Designing a nanobody against a Sphingomonas DUF3617 protein

The target is a DUF3617 domain-containing protein from Sphingomonas: MRVTIALALLVLAACNKQPDLKLKNATAEEVAAKAKAAGAGEMRPDPGQWQVMTSMKLLDVAGVPEAAAAQMKRAMARTTTNMQCLTPEDVQKPNLFAGPENSRCKYDDFNMKGGKIKATMHCPGQAGGEMAMTLDGAYTPKSYRVLATMDMQMPNASQKMKMTMESIGTRIGECPAKAAAVR

The binder starts as this nanobody, numbered sequentially along its chain: QVQLQESGGGLVQPGGSLRLSCAASGFTFDFALLNWVRQAPGEGREWVSSIISDTGSTYYADSVKGRFTIARDNVKNTLYLLMDSLKSDDTAVYYCARIDFYLGMSPYVTESWGQGTQVTVSS

Backbone model:
Amino acid sequence: MRVTIALALLVLAACNKQPDLKLKNATAEEVAAKAKAAGAGEMRPDPGQWQVMTSMKLLDVAGVPEAAAAQMKRAMARTTTNMQCLTPEDVQKPNLFAGPENSRCKYDDFNMKGGKIKATMHCPGQAGGEMAMTLDGAYTPKSYRVLATMDMQMPNASQKMKMTMESIGTRIGECPAKAAAVR
Amino acid sequence: QVQLQESGGGLVQPGGSLRLSCAASGFTFDFALLNWVRQAPGEGREWVSSIISDTGSTYYADSVKGRFTIARDNVKNTLYLLMDSLKSDDTAVYYCARIDFYLGMSPYVTESWGQGTQVTVSS
């Protein structure tokens, strides 16, 4: 795997201060480490108080009765907004731009360029199923937007599910003093 | 890694009742779809019931509606299937399965299954 060295030579003098990162057939551990390093300049979130809006839609579900599928689509069509404090320690976590390091997922492609991540991955399921996911994210120190589309086998081997998940984060200020003490 | 362990299966006469449990250990995730799936001898797997972890919305296969109840105990991190009015057709290995969703800067999803517990309904 190679990291584009533009960062080493251009970080002090050029408009593009983040190296491009292109990985193929990479483990979650490899992606987590390299994406964190490549994103450290312009993509790492600033510590502070963040507002995070998450959305989920179930686009398709097969292999369950039609009435249950309709009810699941309604119940899983949801948007929530939460407030969270990111500490300096939180923004240094190794899996900032990837799933957990011990994940069994493999990234077919992982591209990090110009403050954006585009990736495709496959994850084995325990029952022999498989999940496929695409990610399309944009990140700055004060905001992010990530869209994921997932196809997976449901627990019944004849069942499939397709859904989207979207997360929008915006830094809105400093953490409350008491929130910092709770940590 | 979420690890799942079922219990509560056994032999019961038609018309009887059982309560299956599925204990979960490992991470807590932002959102999960919790499921019971069964497999009778020589058959494919059949979806039985689902519950959405944060809303508590429940869903049932037509074959079990009115007889089975899915429930979750948030304190014990345990999923239940309360089975009443059991029939011979309910004989199967019952599995719990869950789909966990991570939402945030790096969203992703995992699937976990238990080993199964046998339910046998015979006269």
């Amino acid at each position: 795997m190679r990291v584009t060295i533009a960062l080493a030579l251009l970080v002090l003098a050029a408009c593009n201060k983040q190296p491009d990162l292109k990985l193929k057939n990479a483990t979650a551990e490899e992606v987590a480490a390299k994406a964190k390093a490549a994103g450290a300049g312009e993509m790492r979130p600033d510590p502070g108080q963040w507002q995070v809006m998450t959305s989920m839609k179930l686009l398709d579900v097969a292999g369950v009765p039609e009435a249950a599928a309709a009810q699941m689509k309604r119940a899983m069509a949801r948007t929530t907004t939460n407030m969270q404090c990111l500490t300096p320690e939180d923004v240094q976590k190794p899996n900032l731009f990837a799933g957990p390091e011990n994940s069994r997922c493999k990234y077919d492609d992982f591209n990090m360029k110009g403050g954006k991540i585009k990736a495709t991955m496959h994850c084995p399921g325990q029952a022999g199923g498989e999940m496929a996911m695409t990610l399309d994210g944009a990140y700055t120190p004060k905001s992010y937007r990530v869209l994921a589309t997932m196809d997976m086998q449901m627990p019944n081997a004849s069942q499939k599910m397709k859904m989207t998940m979207e997360s929008i984060g915006t830094r809105i200020g400093e953490c409350p003093a008491k929130a910092a003490a709770v940590r | 890694q979420v690890q799942l362990q079922e219990s509560g299966g056994g032999l019961v006469q038609p018309g009887g009742s059982l309560r299956l449990s599925c204990a979960a250990s490992g991470f807590t995730f932002d959102f999960a779809l919790l499921n019971w799936v069964r497999q009778a001898p020589g058959e494919g797997r059949e979806w039985v019931s689902s519950i959405i972890s944060d809303t508590g919305s429940t869903y049932y296969a037509d074959s079990v509606k009115g007889r089975f109840t899915i429930a979750r105990d948030n304190v014990k991190n345990t999923l239940y299937l309360l089975m009443d009015s059991l029939k011979s057709d309910d004989t199967a290995v019952y599995y719990c399965a869950r789909i966990d969703f991570y939402l945030g800067m790096s969203p992703y999803v995992t699937e976990s299954w238990g080993q199964g517990t046998q339910v046998t309904v015979s006269s």

Every structure and every effect on binding described here comes from computation, with no experiment behind it.

What happens when the binder's phenylalanine 31 goes to valine, leucine 103 to phenylalanine and glutamate 111 to leucine? Predicted binding is about the same, so the starting design stays. Val31 gives up most of the old ring's contact with target Met56, Met76 and Arg78, while Phe103 keeps leucine's partners. Leu111 settles against target Gly129 and Met154, where glutamate made little contact. The gains and losses may cancel.

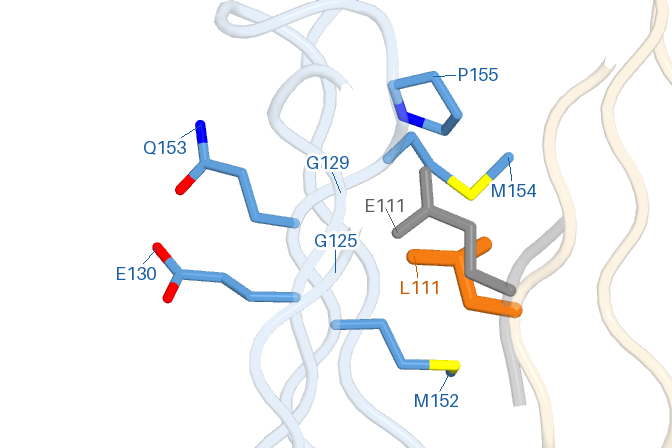
Glutamate 111 to leucine near target Gly129 and Met154, with the old side chain gray, the new one orange and target residues blue. Dashes in these pictures mark polar contacts in a single prediction; some don't hold up in repeat predictions, and the text doesn't count them.

How about tyrosine 59 to arginine, phenylalanine 101 to tyrosine and glutamate 111 to aspartate? The result is a large predicted loss. The variant cannot be placed reliably, so its contacts are unknown. Binder Tyr59 originally lies against target Gln71 and Met72, and binder Phe101 among five target methionines, so added charge and polarity may suit these surfaces poorly.

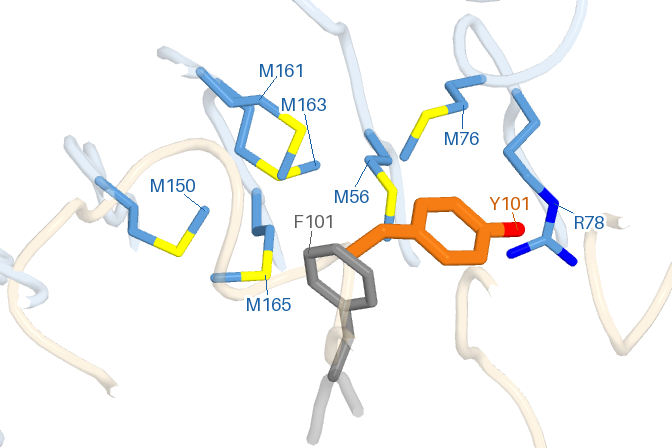
Phenylalanine 101 to tyrosine, overlaid on the earlier pose among target Met56, Met76, Met163 and Met165.

What if phenylalanine 101 to tyrosine comes with tyrosine 108 to isoleucine instead? This pair is predicted to impair binding. Of the five target methionines, Tyr101 keeps only Met56 and Met163, perhaps because its hydroxyl fits badly in an oily site. Ile108 holds target Pro100 but loses Gly99 and Ser103, so either mutation could be responsible.

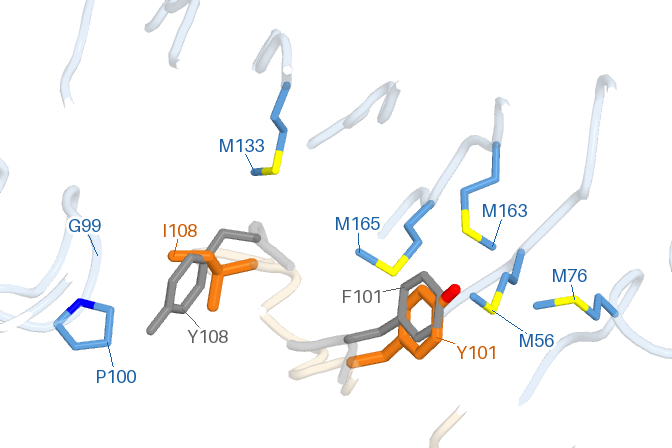
Phenylalanine 101 to tyrosine and tyrosine 108 to isoleucine, with target Met56, Met163 and Pro100.

How does the binder's CDR3 loop take serine 106 to leucine and valine 109 to isoleucine? By the model, the variant is less likely to bind. Leu106 still meets target Phe97, but its side chain cannot replace serine's hydrogen bond to the target's Ala98 backbone, a plausible cost. Ile109 trades target Met165 for Met152.

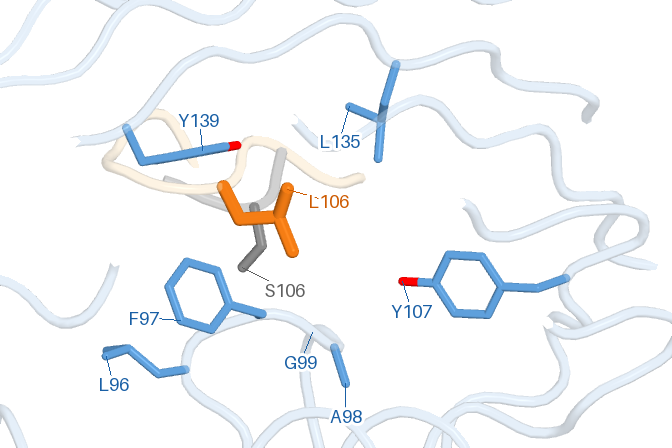
Serine 106 to leucine beside target Phe97 and Ala98.

And serine 106 to asparagine, with glutamate 111 to leucine? Predicted binding is essentially unchanged. Asparagine is polar and keeps the hydrogen bond to target Ala98, though contact with Phe97 goes. Leu111 again reaches target Gly129 and Met154, and the starting design remains the best design so far.

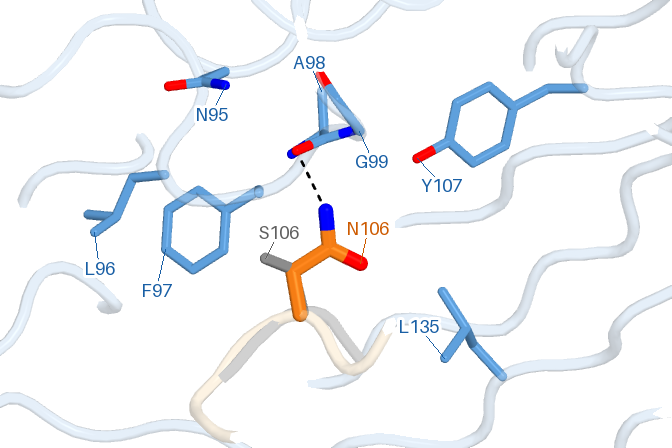
Serine 106 to asparagine beside target Leu96, Phe97 and Ala98.

What comes of pairing serine 50 to phenylalanine with glutamate 111 to leucine? There is a predicted gain, and both mutations are carried forward. In CDR2, Ser50 only grazed target Met72, whereas Phe50 covers Met72, Ala75 and Met76 on a target helix. Leu111 makes little contact here. Burying the helix's nonpolar face is a reasonable explanation, although Phe50 is not tested alone.

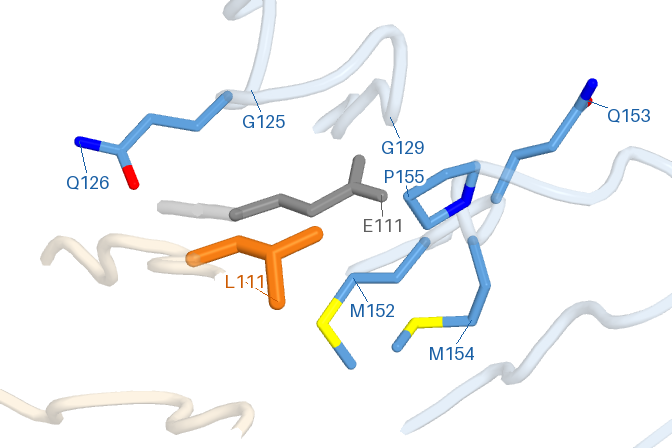
Glutamate 111 to leucine near target Gly129, Met152 and Met154.

On this new background, what do phenylalanine 31 to arginine and serine 106 to asparagine do? They are predicted to impair binding. Asn106 preserves serine's contacts, but in CDR1, Arg31 exchanges the ring's packing against target Met56 and Arg78 for a hydrogen bond to target Thr54. That bond may not repay the lost packing, and a positive charge near Arg78 could add to the cost.

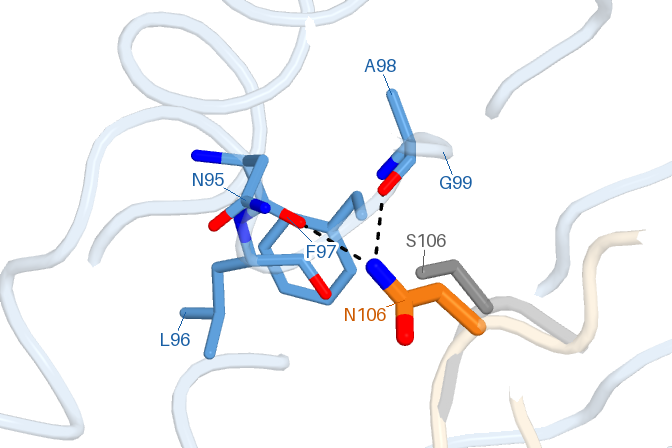
Serine 106 to asparagine along the target loop from Asn95 to Gly99.

What follows from serine 57 to methionine, isoleucine 99 to phenylalanine and glycine 104 to phenylalanine? The outcome is a predicted loss. Phe104 gains a broad target patch including Trp50, Leu86 and Tyr144, and Phe99 keeps target Met152. Met57 rests on target Ala75 but loses serine's hydrogen bond to its backbone. With so much added packing, the contacts do not readily explain the result.

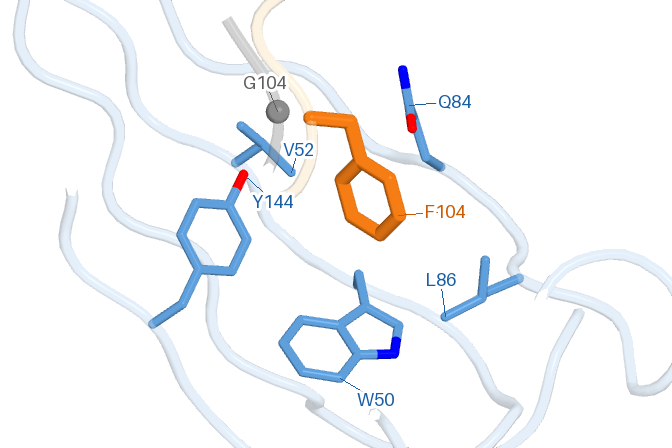
Glycine 104 to phenylalanine with target Trp50, Val52, Gln84, Leu86 and Tyr144.

How do leucine 34 to aspartate, serine 106 to proline and valine 109 to proline fare? They bring a large predicted gain, and all three join the best design so far. The binder shifts on the target. Pro106 gives up serine's hydrogen bond and lies against target Leu96, Phe97 and Ala98, while Pro109 adds target Met152 to Met131 and Met150. Position 34 has no stable target contact before or after. Prolines restrict the backbone and may hold CDR3 in a fitting shape, but the three mutations' shares cannot be separated.

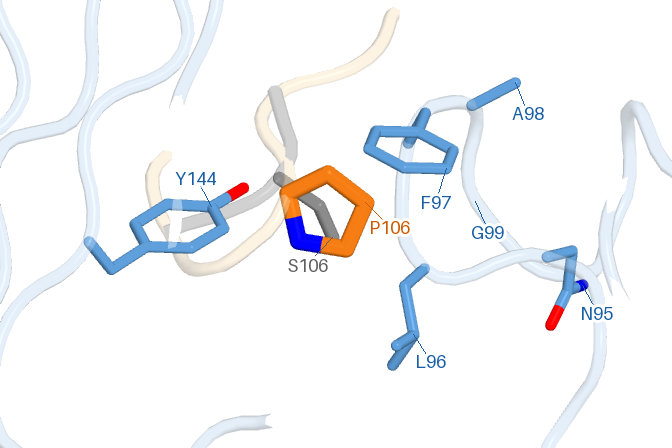
Serine 106 to proline by target Leu96, Phe97 and Ala98, with the old binder overlaid on the new pose.

What about phenylalanine 50 to serine, serine 57 to aspartate and proline 106 to serine? The model makes this variant less likely to bind. Ser50 largely abandons the target helix, where the ring covered Ala68, Gln71 and Met72, and Asp57 loses a hydrogen bond to target Gln71. Ser106 bonds to the target's Leu96 backbone but lacks proline's packing. Lost nonpolar contact probably contributes.

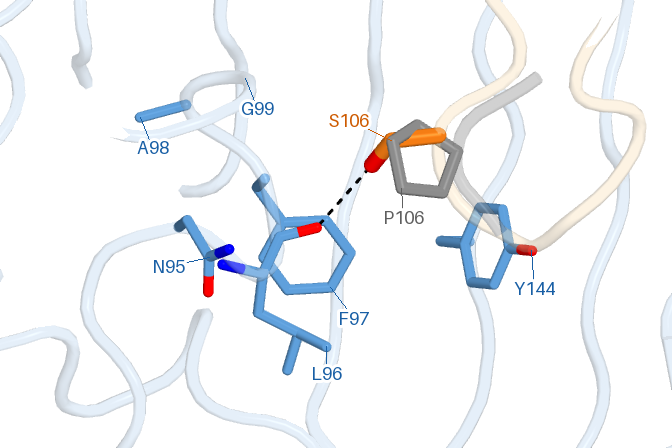
Proline 106 to serine beside target Leu96, Phe97 and Ala98.

Where do phenylalanine 31 to glutamate, phenylalanine 101 to isoleucine and tyrosine 102 to histidine lead? They lead to a large predicted loss. In a shifted pose, Glu31 forms a salt bridge with target Arg78 and hydrogen bonds to Thr80 and Asn82. However, Ile101 retains only Met165 of the target's methionine cluster, and His102 loses a hydrogen bond to target Gln84. The new polar contacts apparently cannot compensate.

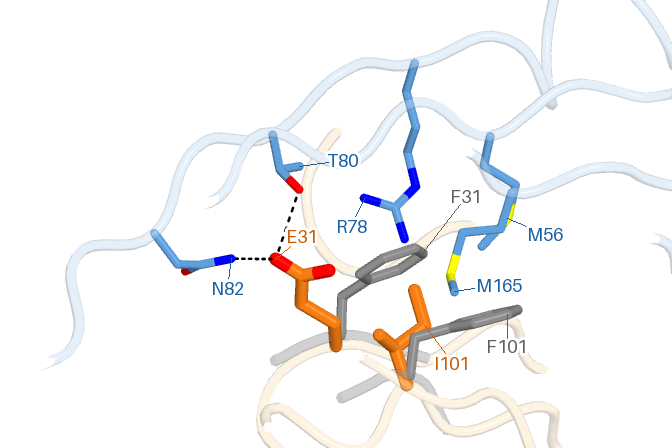
Phenylalanine 101 to isoleucine and phenylalanine 31 to glutamate near target Met165 and Arg78, with the old binder overlaid on the new pose.

What is the effect of threonine 55 to valine, phenylalanine 101 to valine and methionine 105 to isoleucine? Together they are predicted to impair binding severely. Position 55 stays peripheral, but the small Val101 no longer reaches target Met76 or Met163. Ile105 loses target Val52 and a backbone hydrogen bond to target Gln84. Shorter, branched side chains seem to fill these sites poorly.

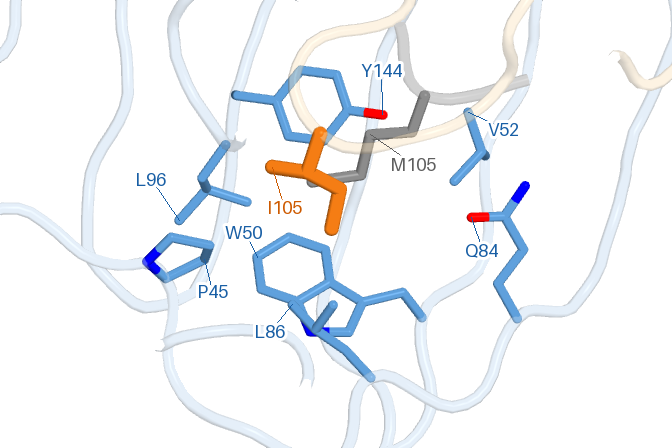
Methionine 105 to isoleucine among target Pro45, Trp50, Val52, Gln84 and Tyr144.

How does the design respond to phenylalanine 31 to valine, phenylalanine 50 to serine and proline 106 to asparagine? It becomes far less likely to bind, by the model. Val31 loses target Arg78, Ser50 only brushes target Met72, and Asn106 bonds to target Ala98 while leaving Leu96 and Phe97. Val31 and Asn106 each appeared in neutral variants earlier, so the different background or thinner packing at three sites together may matter.

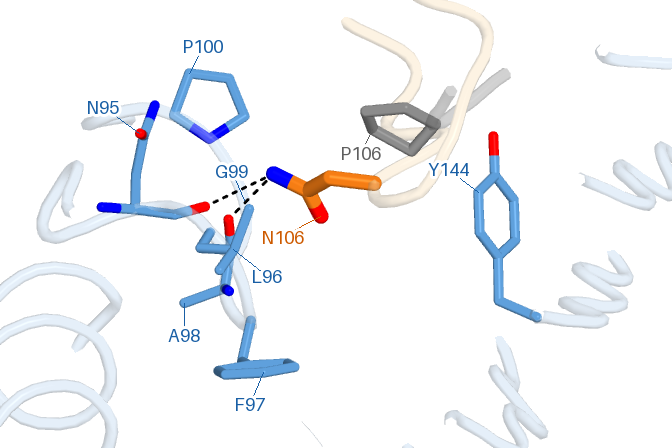
Proline 106 to asparagine beside target Leu96, Phe97 and Ala98.

What if isoleucine 52 to glutamine accompanies methionine 105 to isoleucine? The predicted loss is large. Polar Gln52 lacks isoleucine's close contact with target Met76, the binder moves, and Ile105 keeps only target Pro45 among methionine's partners. This again suggests that isoleucine suits position 105 poorly, though neither variant isolates it.

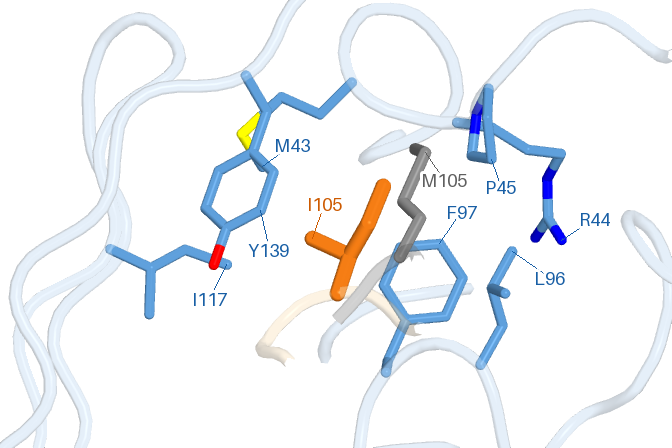
Methionine 105 to isoleucine near target Pro45, Leu96 and Phe97, with the old binder overlaid on the new pose.

What do asparagine 35 to aspartate, phenylalanine 101 to valine and proline 106 to alanine bring? The model predicts that they greatly impair binding. Asp35 loses a hydrogen bond to target Gln159, Val101 keeps only target Met56, and Ala106 only target Phe97. Each mutation removes contacts, so all may share the cost.

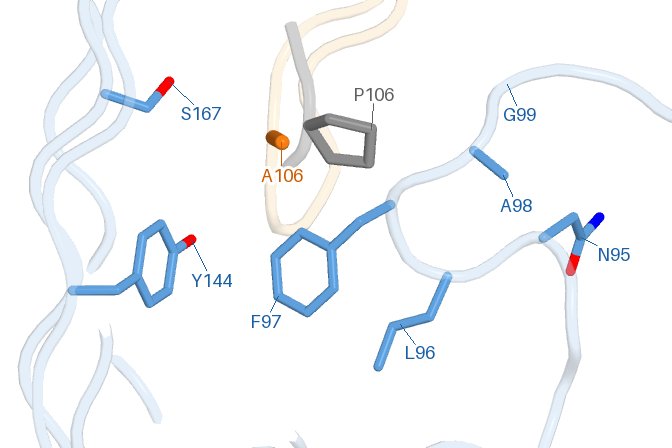
Proline 106 to alanine beside target Leu96, Phe97 and Ala98.

How do glycine 104 to phenylalanine, methionine 105 to phenylalanine and proline 107 to methionine play out? They give a large predicted loss. The pose changes, and Phe104 takes over target Trp50 and Val52, formerly partners of binder Met105. The loop's backbone hydrogen bonds to target Ser167 and Gln84 disappear, and Met107 leaves target Val146, Met165 and Ser167 for Phe97. The added bulk may push the loop out of place.

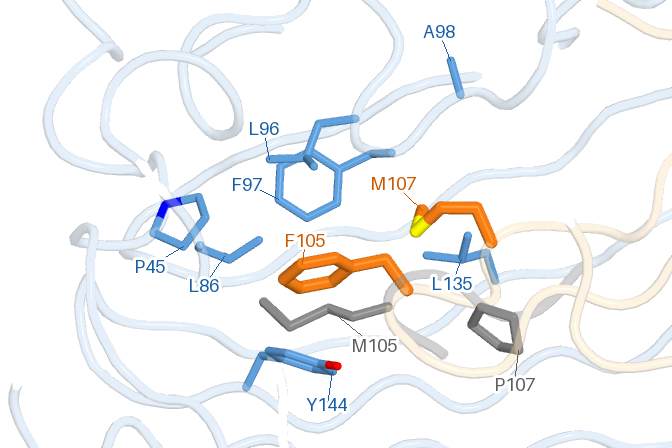
Methionine 105 to phenylalanine and proline 107 to methionine with target Pro45, Leu86, Phe97 and Tyr144.

The best design overall combines leucine 34 to aspartate, serine 50 to phenylalanine, serine 106 to proline, valine 109 to proline and glutamate 111 to leucine. It has a confidently modelled interface and a large predicted gain over the start.

Its sequence is: QVQLQESGGGLVQPGGSLRLSCAASGFTFDFALDNWVRQAPGEGREWVSFIISDTGSTYYADSVKGRFTIARDNVKNTLYLLMDSLKSDDTAVYYCARIDFYLGMPPYPTLSWGQGTQVTVSS

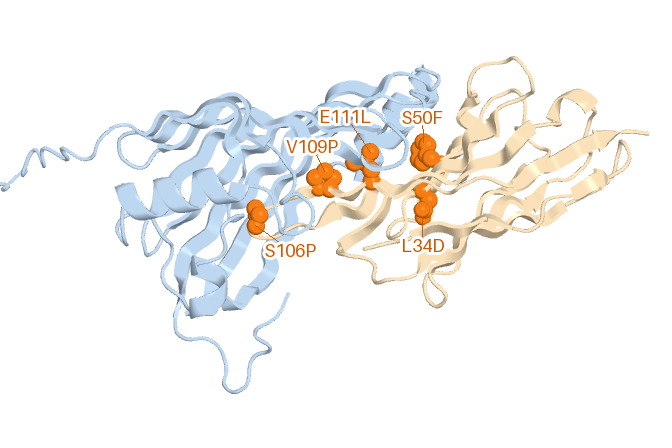
The final complex, with the target pale blue, the binder pale orange and the side chains that differ from the start as orange spheres.

Against this methionine-rich target, the predictions favor well-fitted nonpolar side chains, though the evidence comes from combined mutations. The binder's Phe101 sits among target Met56, Met76, Met163 and Met165, with binder Phe31 against target Met56 and Arg78. Binder Phe50 and Ile52 cover the target helix. In CDR3, the predictions favor a small Gly104, a flexible Met105 reaching target Trp50 and Tyr144, and prolines at 106, 107 and 109. Around this core, binder Asn35, Ser57 and Tyr102 supply hydrogen bonds, and binder Asp54 pairs with target Arg78.

The predictions argue against smaller or more polar residues at binder position 101, serine at 50, charge at 31, isoleucine at 105 and bulk at 104. They give no reason to trade established packing for a new hydrogen bond or salt bridge.